Designing a nanobody against an N-acetyltransferase

The starting design is a 124-residue nanobody that sets all three of its binding loops, the CDRs, against a largely helical face of an N-acetyltransferase from Comamonadaceae. Every structure and outcome here comes from computer prediction, with nothing measured at the bench. Numbering runs sequentially along each chain, without an antibody scheme.

Target: MREQLRMKRPSYWEMAIWHKNTLCGLVLGKPSQKRTRLYIEGIEGNPAQHPLKGKIIAIALIASEMYADSIGCDQVWLVEPDPLLLDTYKRAGYNLVLPNKLLKRVFRLKSFATKEL

Starting nanobody: QVQLVESGGGLVQAGGSLRLSCAASRRNEFIAAMAWFRQAPGKEREFVAKIILFDGRTTYGDSVKGRFTISRDNAEYLVYLQMDSLKPEDTAVYYCAASLSIFRSTSSEYFNYWGQGTQVTVSS

The two are predicted to dock like this:
């Protein structure tokens, strides 16, 4: 619980994943207002060749989960998870909340992958 | 797919010490945590210790706290269980386990991969 004032007024959280001088990935998220959940809104890997190619999702999930734990969150929520990675998320302990296509369009619902810490 | 191989089990007198090792082979999967569980005959599997490989943070079961130490070496997928002040009730098959994610629970359901186990027998 470092810098308690910042944690009571959470701002957007971002994380860069580096190997030496090469930017390999980016994560964007934010804690919920009560810091009970960490929302992960984007994970993006560098499309160029780099030593961490193929590992960015795993690194991003672990780092995000460690951060969420350190600030007292109980859950991590992946916002609009990539459909091609759903098995990866399930193997990492996430539960999927996937409204059907009609519900998403009509009610503007989002998909999530959610995990208790 | 990750494979876990335990070693170091055996027979030891009460009050003695033993060190278990667990090696994991990486196969395109990033291991977040490793742990030891044990199971004595006729008993349920019991959580012993967990270590988070990234930062080295550890968690211990109440029955072993203060006597057992989980550690890792510089190879990020090799962990040890140092067992000191051993008692006959520590007799069990010890299993190494690995998880692909971070979680607070000590329940066995959160671990993706398991070793075959190594027998530890503590004689009085």

The nanobody's CDR1 rests Phe30 and Ala32 on target Ile62, and its Glu29 pairs with target Arg91. In CDR2, Phe54 and Asp55 lie against target Met66, while Arg57 pairs with target Asp69. CDR3 stretches from target Arg91 across Glu65 to Asp74 and Lys115. All mutations are in the nanobody, and each trial is made on the current lead, the best design so far.

What does Arg104→Asp do in CDR3? It is predicted to be severely damaging. Arginine forms salt bridges with target Asp69 and Asp74, hydrogen-bonds to the Cys73 backbone and leans on Leu117. With aspartate, no reliable pose emerges, probably because a short, negative side chain now faces an acidic patch.

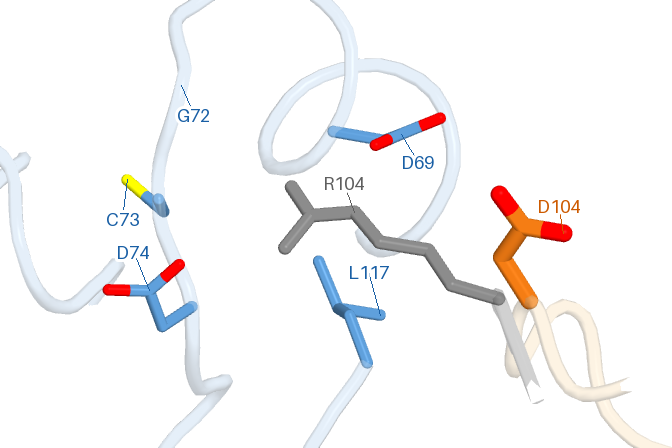
Arg104→Asp is overlaid on the earlier pose near target Asp69, Cys73 and Asp74, with the old side chain gray, the new one orange and target residues blue. Throughout, dashed lines are the polar contacts of just the one model drawn; the text goes by what most predictions agree on, which may be fewer bonds.

How does Phe54→Val/Leu100→Trp fare? It underperforms badly in silico. In the lead, Phe54 covers target Met66 and Leu100 lies against target Arg91, but the variant has no dependable placement. Valine may be too short, tryptophan too bulky, or both.

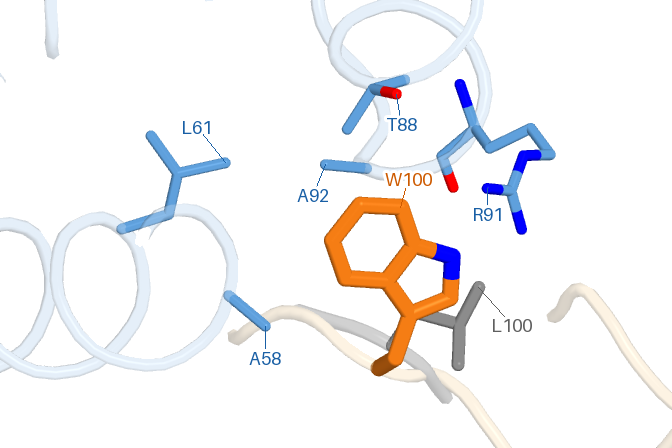
Leu100→Trp is shown with target Ala58, Leu61, Arg91 and Ala92.

And Asn28→Asp/Phe54→Leu/Arg57→Lys? This set outperforms the starting design in silico and becomes the current lead. Position 28 has no lasting contact before or after. Leucine keeps the nonpolar contact with target Met66, while lysine only grazes target Asp69, where arginine made a salt bridge. That bridge seems dispensable, though the contacts do not explain the gain.

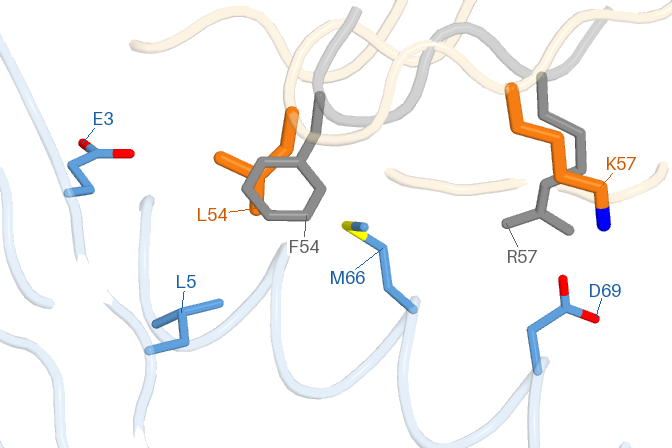
Phe54→Leu/Arg57→Lys is shown with target Met66 and Asp69.

What comes of Asp55→Val/Lys57→Arg/Ser108→Asp? The combination is predicted to be very damaging. Arg57 regains its salt bridge to target Asp69, valine lies on target Met66 as aspartate did, and position 108 still has no steady partner. However, nanobody Ile52 loses contact with Met66. CDR2 may have shifted, and the restored bridge does not rescue the design.

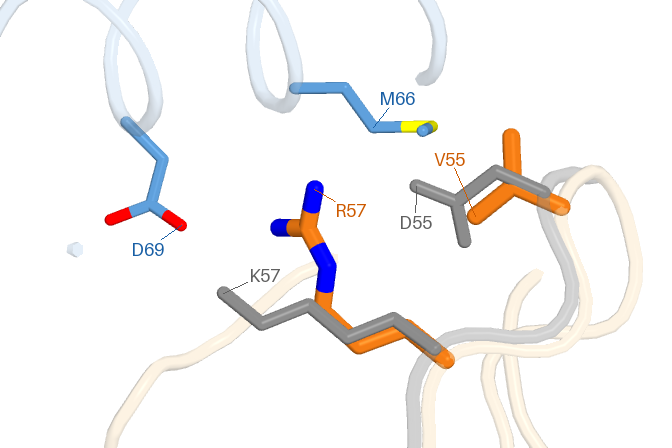
Asp55→Val/Lys57→Arg is shown with target Met66 and Asp69.

Where does Ile31→Phe/Ser101→Gly lead? The pair is predicted to be advantageous and is carried forward. Position 31, previously without a stable contact, now brushes target Ile62. Serine hydrogen-bonded to target Lys115 and the Ala92 backbone, whereas glycine only skims those residues and Glu65. Meanwhile, nanobody Phe103 gains packing against target Gly93. Glycine may let CDR3 settle closer, but either mutation could account for the improvement.

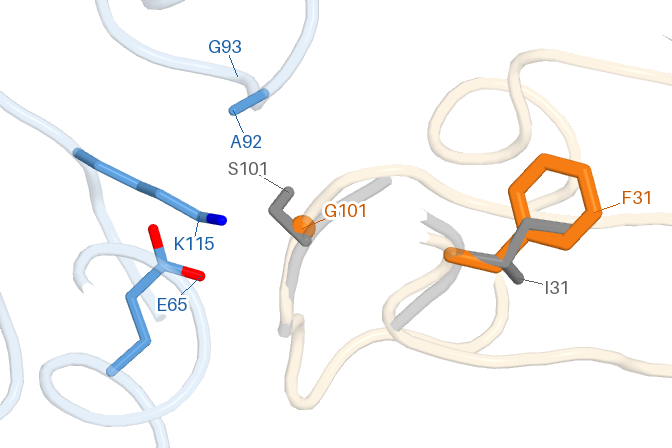
Ile31→Phe/Ser101→Gly is shown with target Glu65, Ala92, Gly93 and Lys115.

What about Phe30→Leu/Leu54→Met/Gly101→Pro? It heavily underperforms the current lead in silico. In the lead, Phe30 touches target Met1, Ile59 and Ile62, Leu54 touches Ile62 and Met66, and Gly101 sits lightly by Ala92. The variant finds no convincing pose. Proline, which restricts the backbone, is a plausible cause, though it is not tested alone.

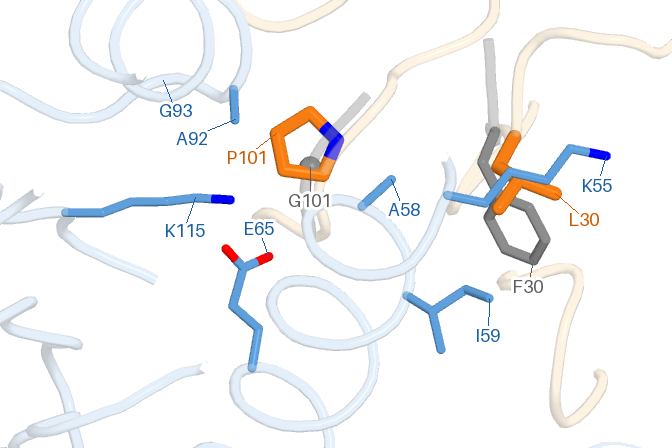
Phe30→Leu/Gly101→Pro is shown with target Ala58, Ile59, Glu65 and Ala92.

How does the design respond to Gly101→Tyr/Phe103→Leu? The change is predicted to be highly damaging, and the complex cannot be modelled with confidence. It adds a large ring where glycine skims target Glu65, Ala92 and Lys115, and removes the ring lying on target Gly93 and Lys115. Both could upset the seating of CDR3.

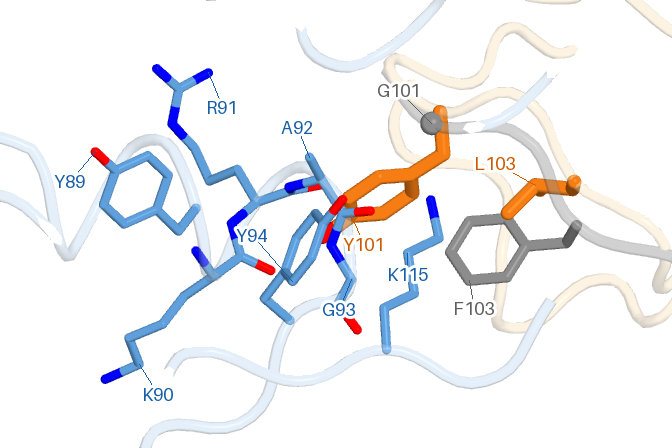
Gly101→Tyr/Phe103→Leu is overlaid on the earlier pose near target Arg91, Ala92, Gly93 and Lys115.

What happens with Phe30→Val? It outperforms the current lead in silico and takes its place. Phenylalanine reached target Met1, Ile59 and Ile62, while valine nestles against Lys55, Ala58 and Ile59. Nanobody Leu54 also picks up target Ala63. The compact, branched side chain seems to fit this end of the helix better, perhaps helping the neighboring loop settle too.

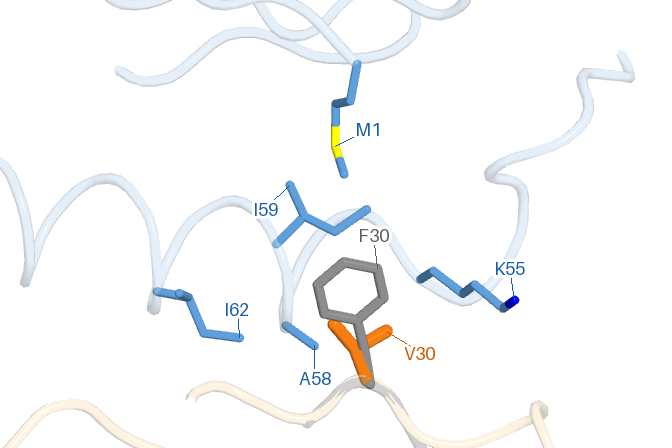
Phe30→Val is shown with target Met1, Lys55, Ala58, Ile59 and Ile62.

What is the effect of Ile52→Leu/Ile102→Gln/Phe103→Tyr? This variant underperforms in silico. Position 52 slips from packing on target Met66 to a faint touch. Glutamine keeps the backbone hydrogen bonds from position 102 to target Glu65 and Lys115 and the packing on Glu65 and Met66, but loses Ile62. Tyrosine stays on target Lys115 and trades Gly93 packing for a hydrogen bond to the Ala92 backbone. Although nanobody Leu54 gains target Ile62, the nonpolar contacts lost may matter more than those gained.

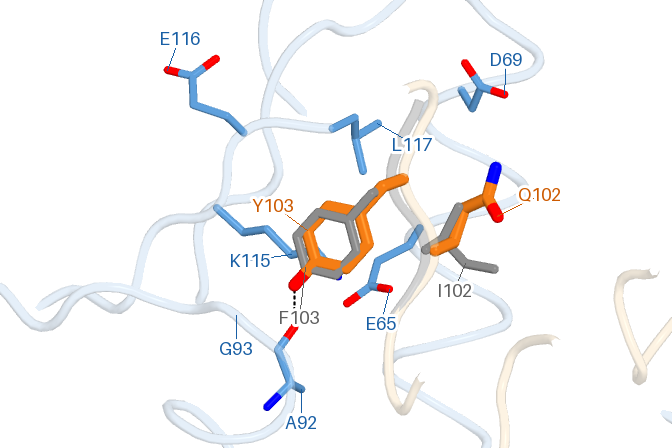
Ile102→Gln/Phe103→Tyr is shown with target Glu65, Ala92, Gly93 and Lys115.

How about Asp55→Thr/Ile102→Ser/Arg104→Ile? It is predicted to be deeply damaging, leaving no trustworthy pose. Besides altering a contact with target Met66 at position 55, it removes the isoleucine lying across target Ile62, Glu65 and Met66 and the arginine paired with Asp69 and Asp74. Losing that positive charge is a likely contributor, as in the first trial.

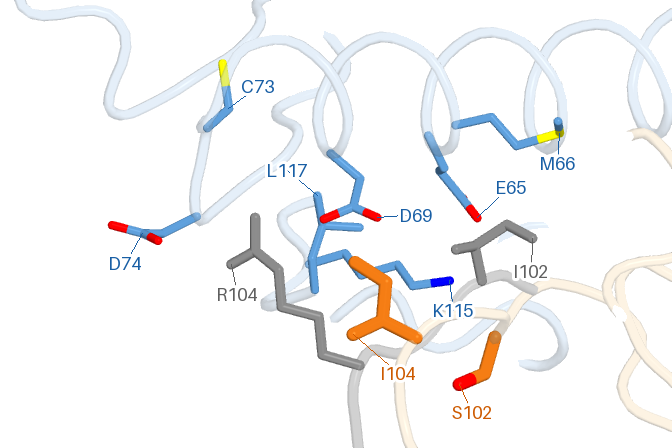
Ile102→Ser/Arg104→Ile is overlaid on the earlier pose near target Glu65, Met66, Asp69 and Asp74.

What does Phe103→Leu do alone? It underperforms the current lead in silico. Leucine keeps target Lys115 but exchanges Gly93 for Leu117. A flat ring probably suits the backbone exposed at a glycine better than a branched chain does. The loss is smaller than in the earlier pairing, suggesting that Tyr101 added harm there.

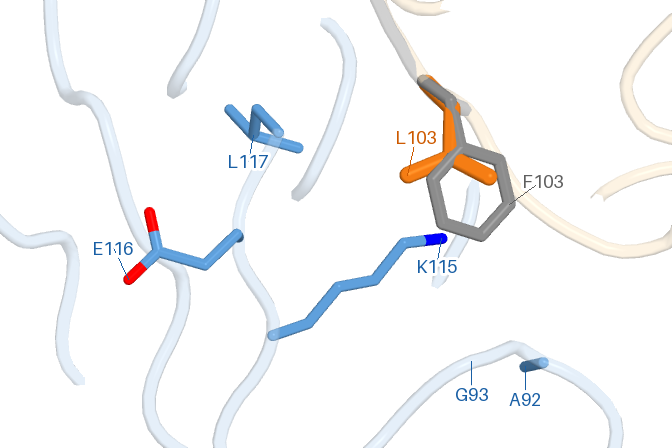
Phe103→Leu is shown with target Gly93, Lys115 and Leu117.

What follows from Glu29→Asp/Gly101→Tyr/Ile102→Leu? The trio is predicted to be strongly damaging. The shorter aspartate loses the salt bridge to target Arg91. Tyrosine, unlike glycine, presses on target Arg91 and Ala92, and nanobody Leu100, Asn112 and Tyr113 all lose their hold on Arg91. Leu102 keeps the backbone bonds but misses target Ile62. The tyrosine may be crowding out the network around Arg91.

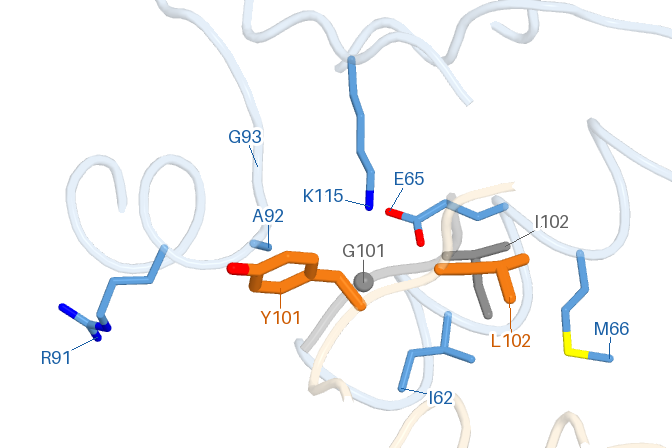
Gly101→Tyr/Ile102→Leu is shown with target Ile62, Glu65, Arg91 and Ala92.

How does Asp28→Lys/Phe103→Ile compare? It underperforms in silico. Position 28 only grazes target Lys55 with either charge. Isoleucine at 103 gives up target Gly93 and Lys115 for Leu117, and nanobody Leu54 loses target Ala63. This fits a preference for phenylalanine at 103, although placing one lysine near another may also contribute.

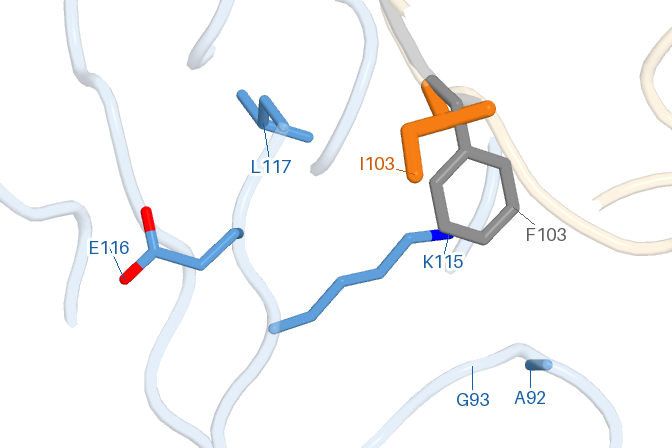
Phe103→Ile is shown with target Gly93, Lys115 and Leu117.

What results from Arg27→Tyr/Asp55→His/Arg104→Phe? This set underperforms by a wide margin in silico, with no credible pose. In the lead, the Arg27 backbone hydrogen-bonds to target Lys55, Asp55 rests on target Met66, and Arg104 engages the acidic patch. Phenylalanine cannot supply those salt bridges, though the other mutations may share the blame.

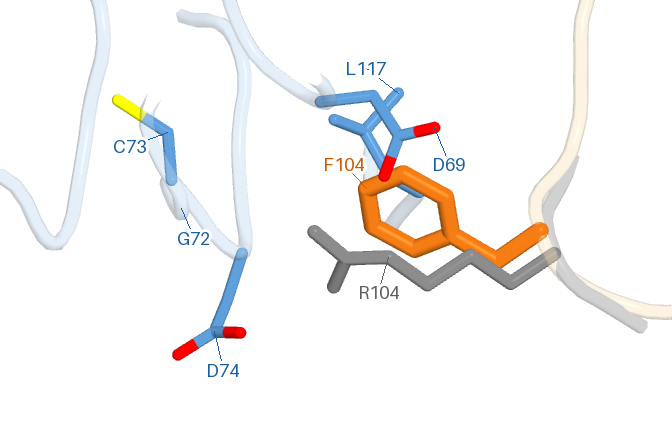
Arg104→Phe is overlaid on the earlier pose near target Asp69, Cys73, Asp74 and Leu117.

And Ile102→Leu by itself? It is predicted to be tolerated, about level with the current lead, which stays in place. Leucine preserves the packing on target Ile62, Glu65 and Met66 and the backbone bonds to Glu65 and Lys115, although nanobody Ile52 loses Met66. Either nonpolar isomer seems to serve, so the earlier loss involving Leu102 probably arose from its companion mutations.

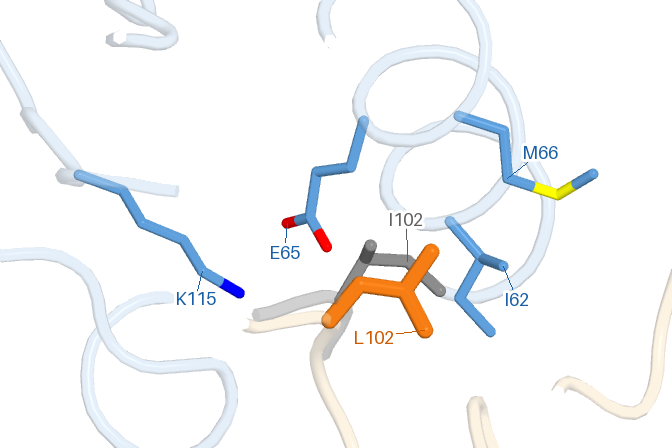
Ile102→Leu is shown with target Ile62, Glu65, Met66 and Lys115.

The best design overall carries Asn28→Asp/Phe30→Val/Ile31→Phe/Phe54→Leu/Arg57→Lys/Ser101→Gly. It far outperforms the starting design in silico, and its interface is predicted with confidence.

Final nanobody: QVQLVESGGGLVQAGGSLRLSCAASRRDEVFAAMAWFRQAPGKEREFVAKIILLDGKTTYGDSVKGRFTISRDNAEYLVYLQMDSLKPEDTAVYYCAASLGIFRSTSSEYFNYWGQGTQVTVSS

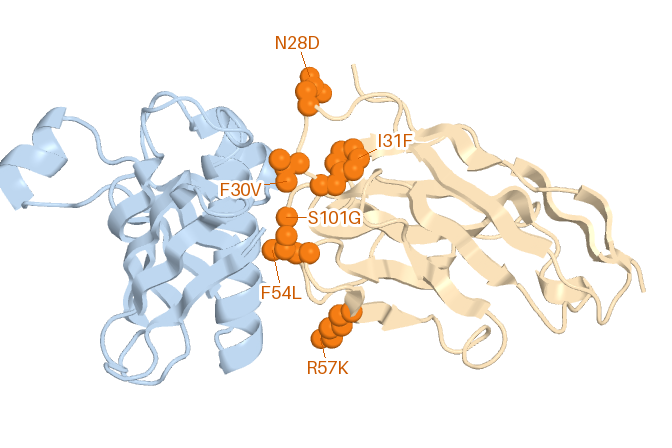
The whole final complex is shown with the target pale blue, the nanobody pale orange and the side chains that differ from the start as orange spheres.

What, then, does this target want from a binder? The predictions favor arginine at nanobody position 104, facing target Asp69 and Asp74, and isoleucine or leucine at 102, covering Ile62, Glu65 and Met66 while its backbone bonds to Glu65 and Lys115. They favor phenylalanine at 103 over target Gly93 and Lys115, and a compact valine at 30 beside Ala58 and Ile59. The best design also has glycine at 101, surrounds target Met66 with Ile52, Leu54 and Asp55, and holds target Arg91 with Glu29, Leu100, Asn112 and Tyr113.

The clearest things to avoid are a negative charge at 104 and a branched aliphatic side chain at 103. Uncharged residues at 104, tyrosine or proline at 101, polar residues at 102 and replacements for Asp55 also fare poorly in the predictions, though each appears only alongside other mutations.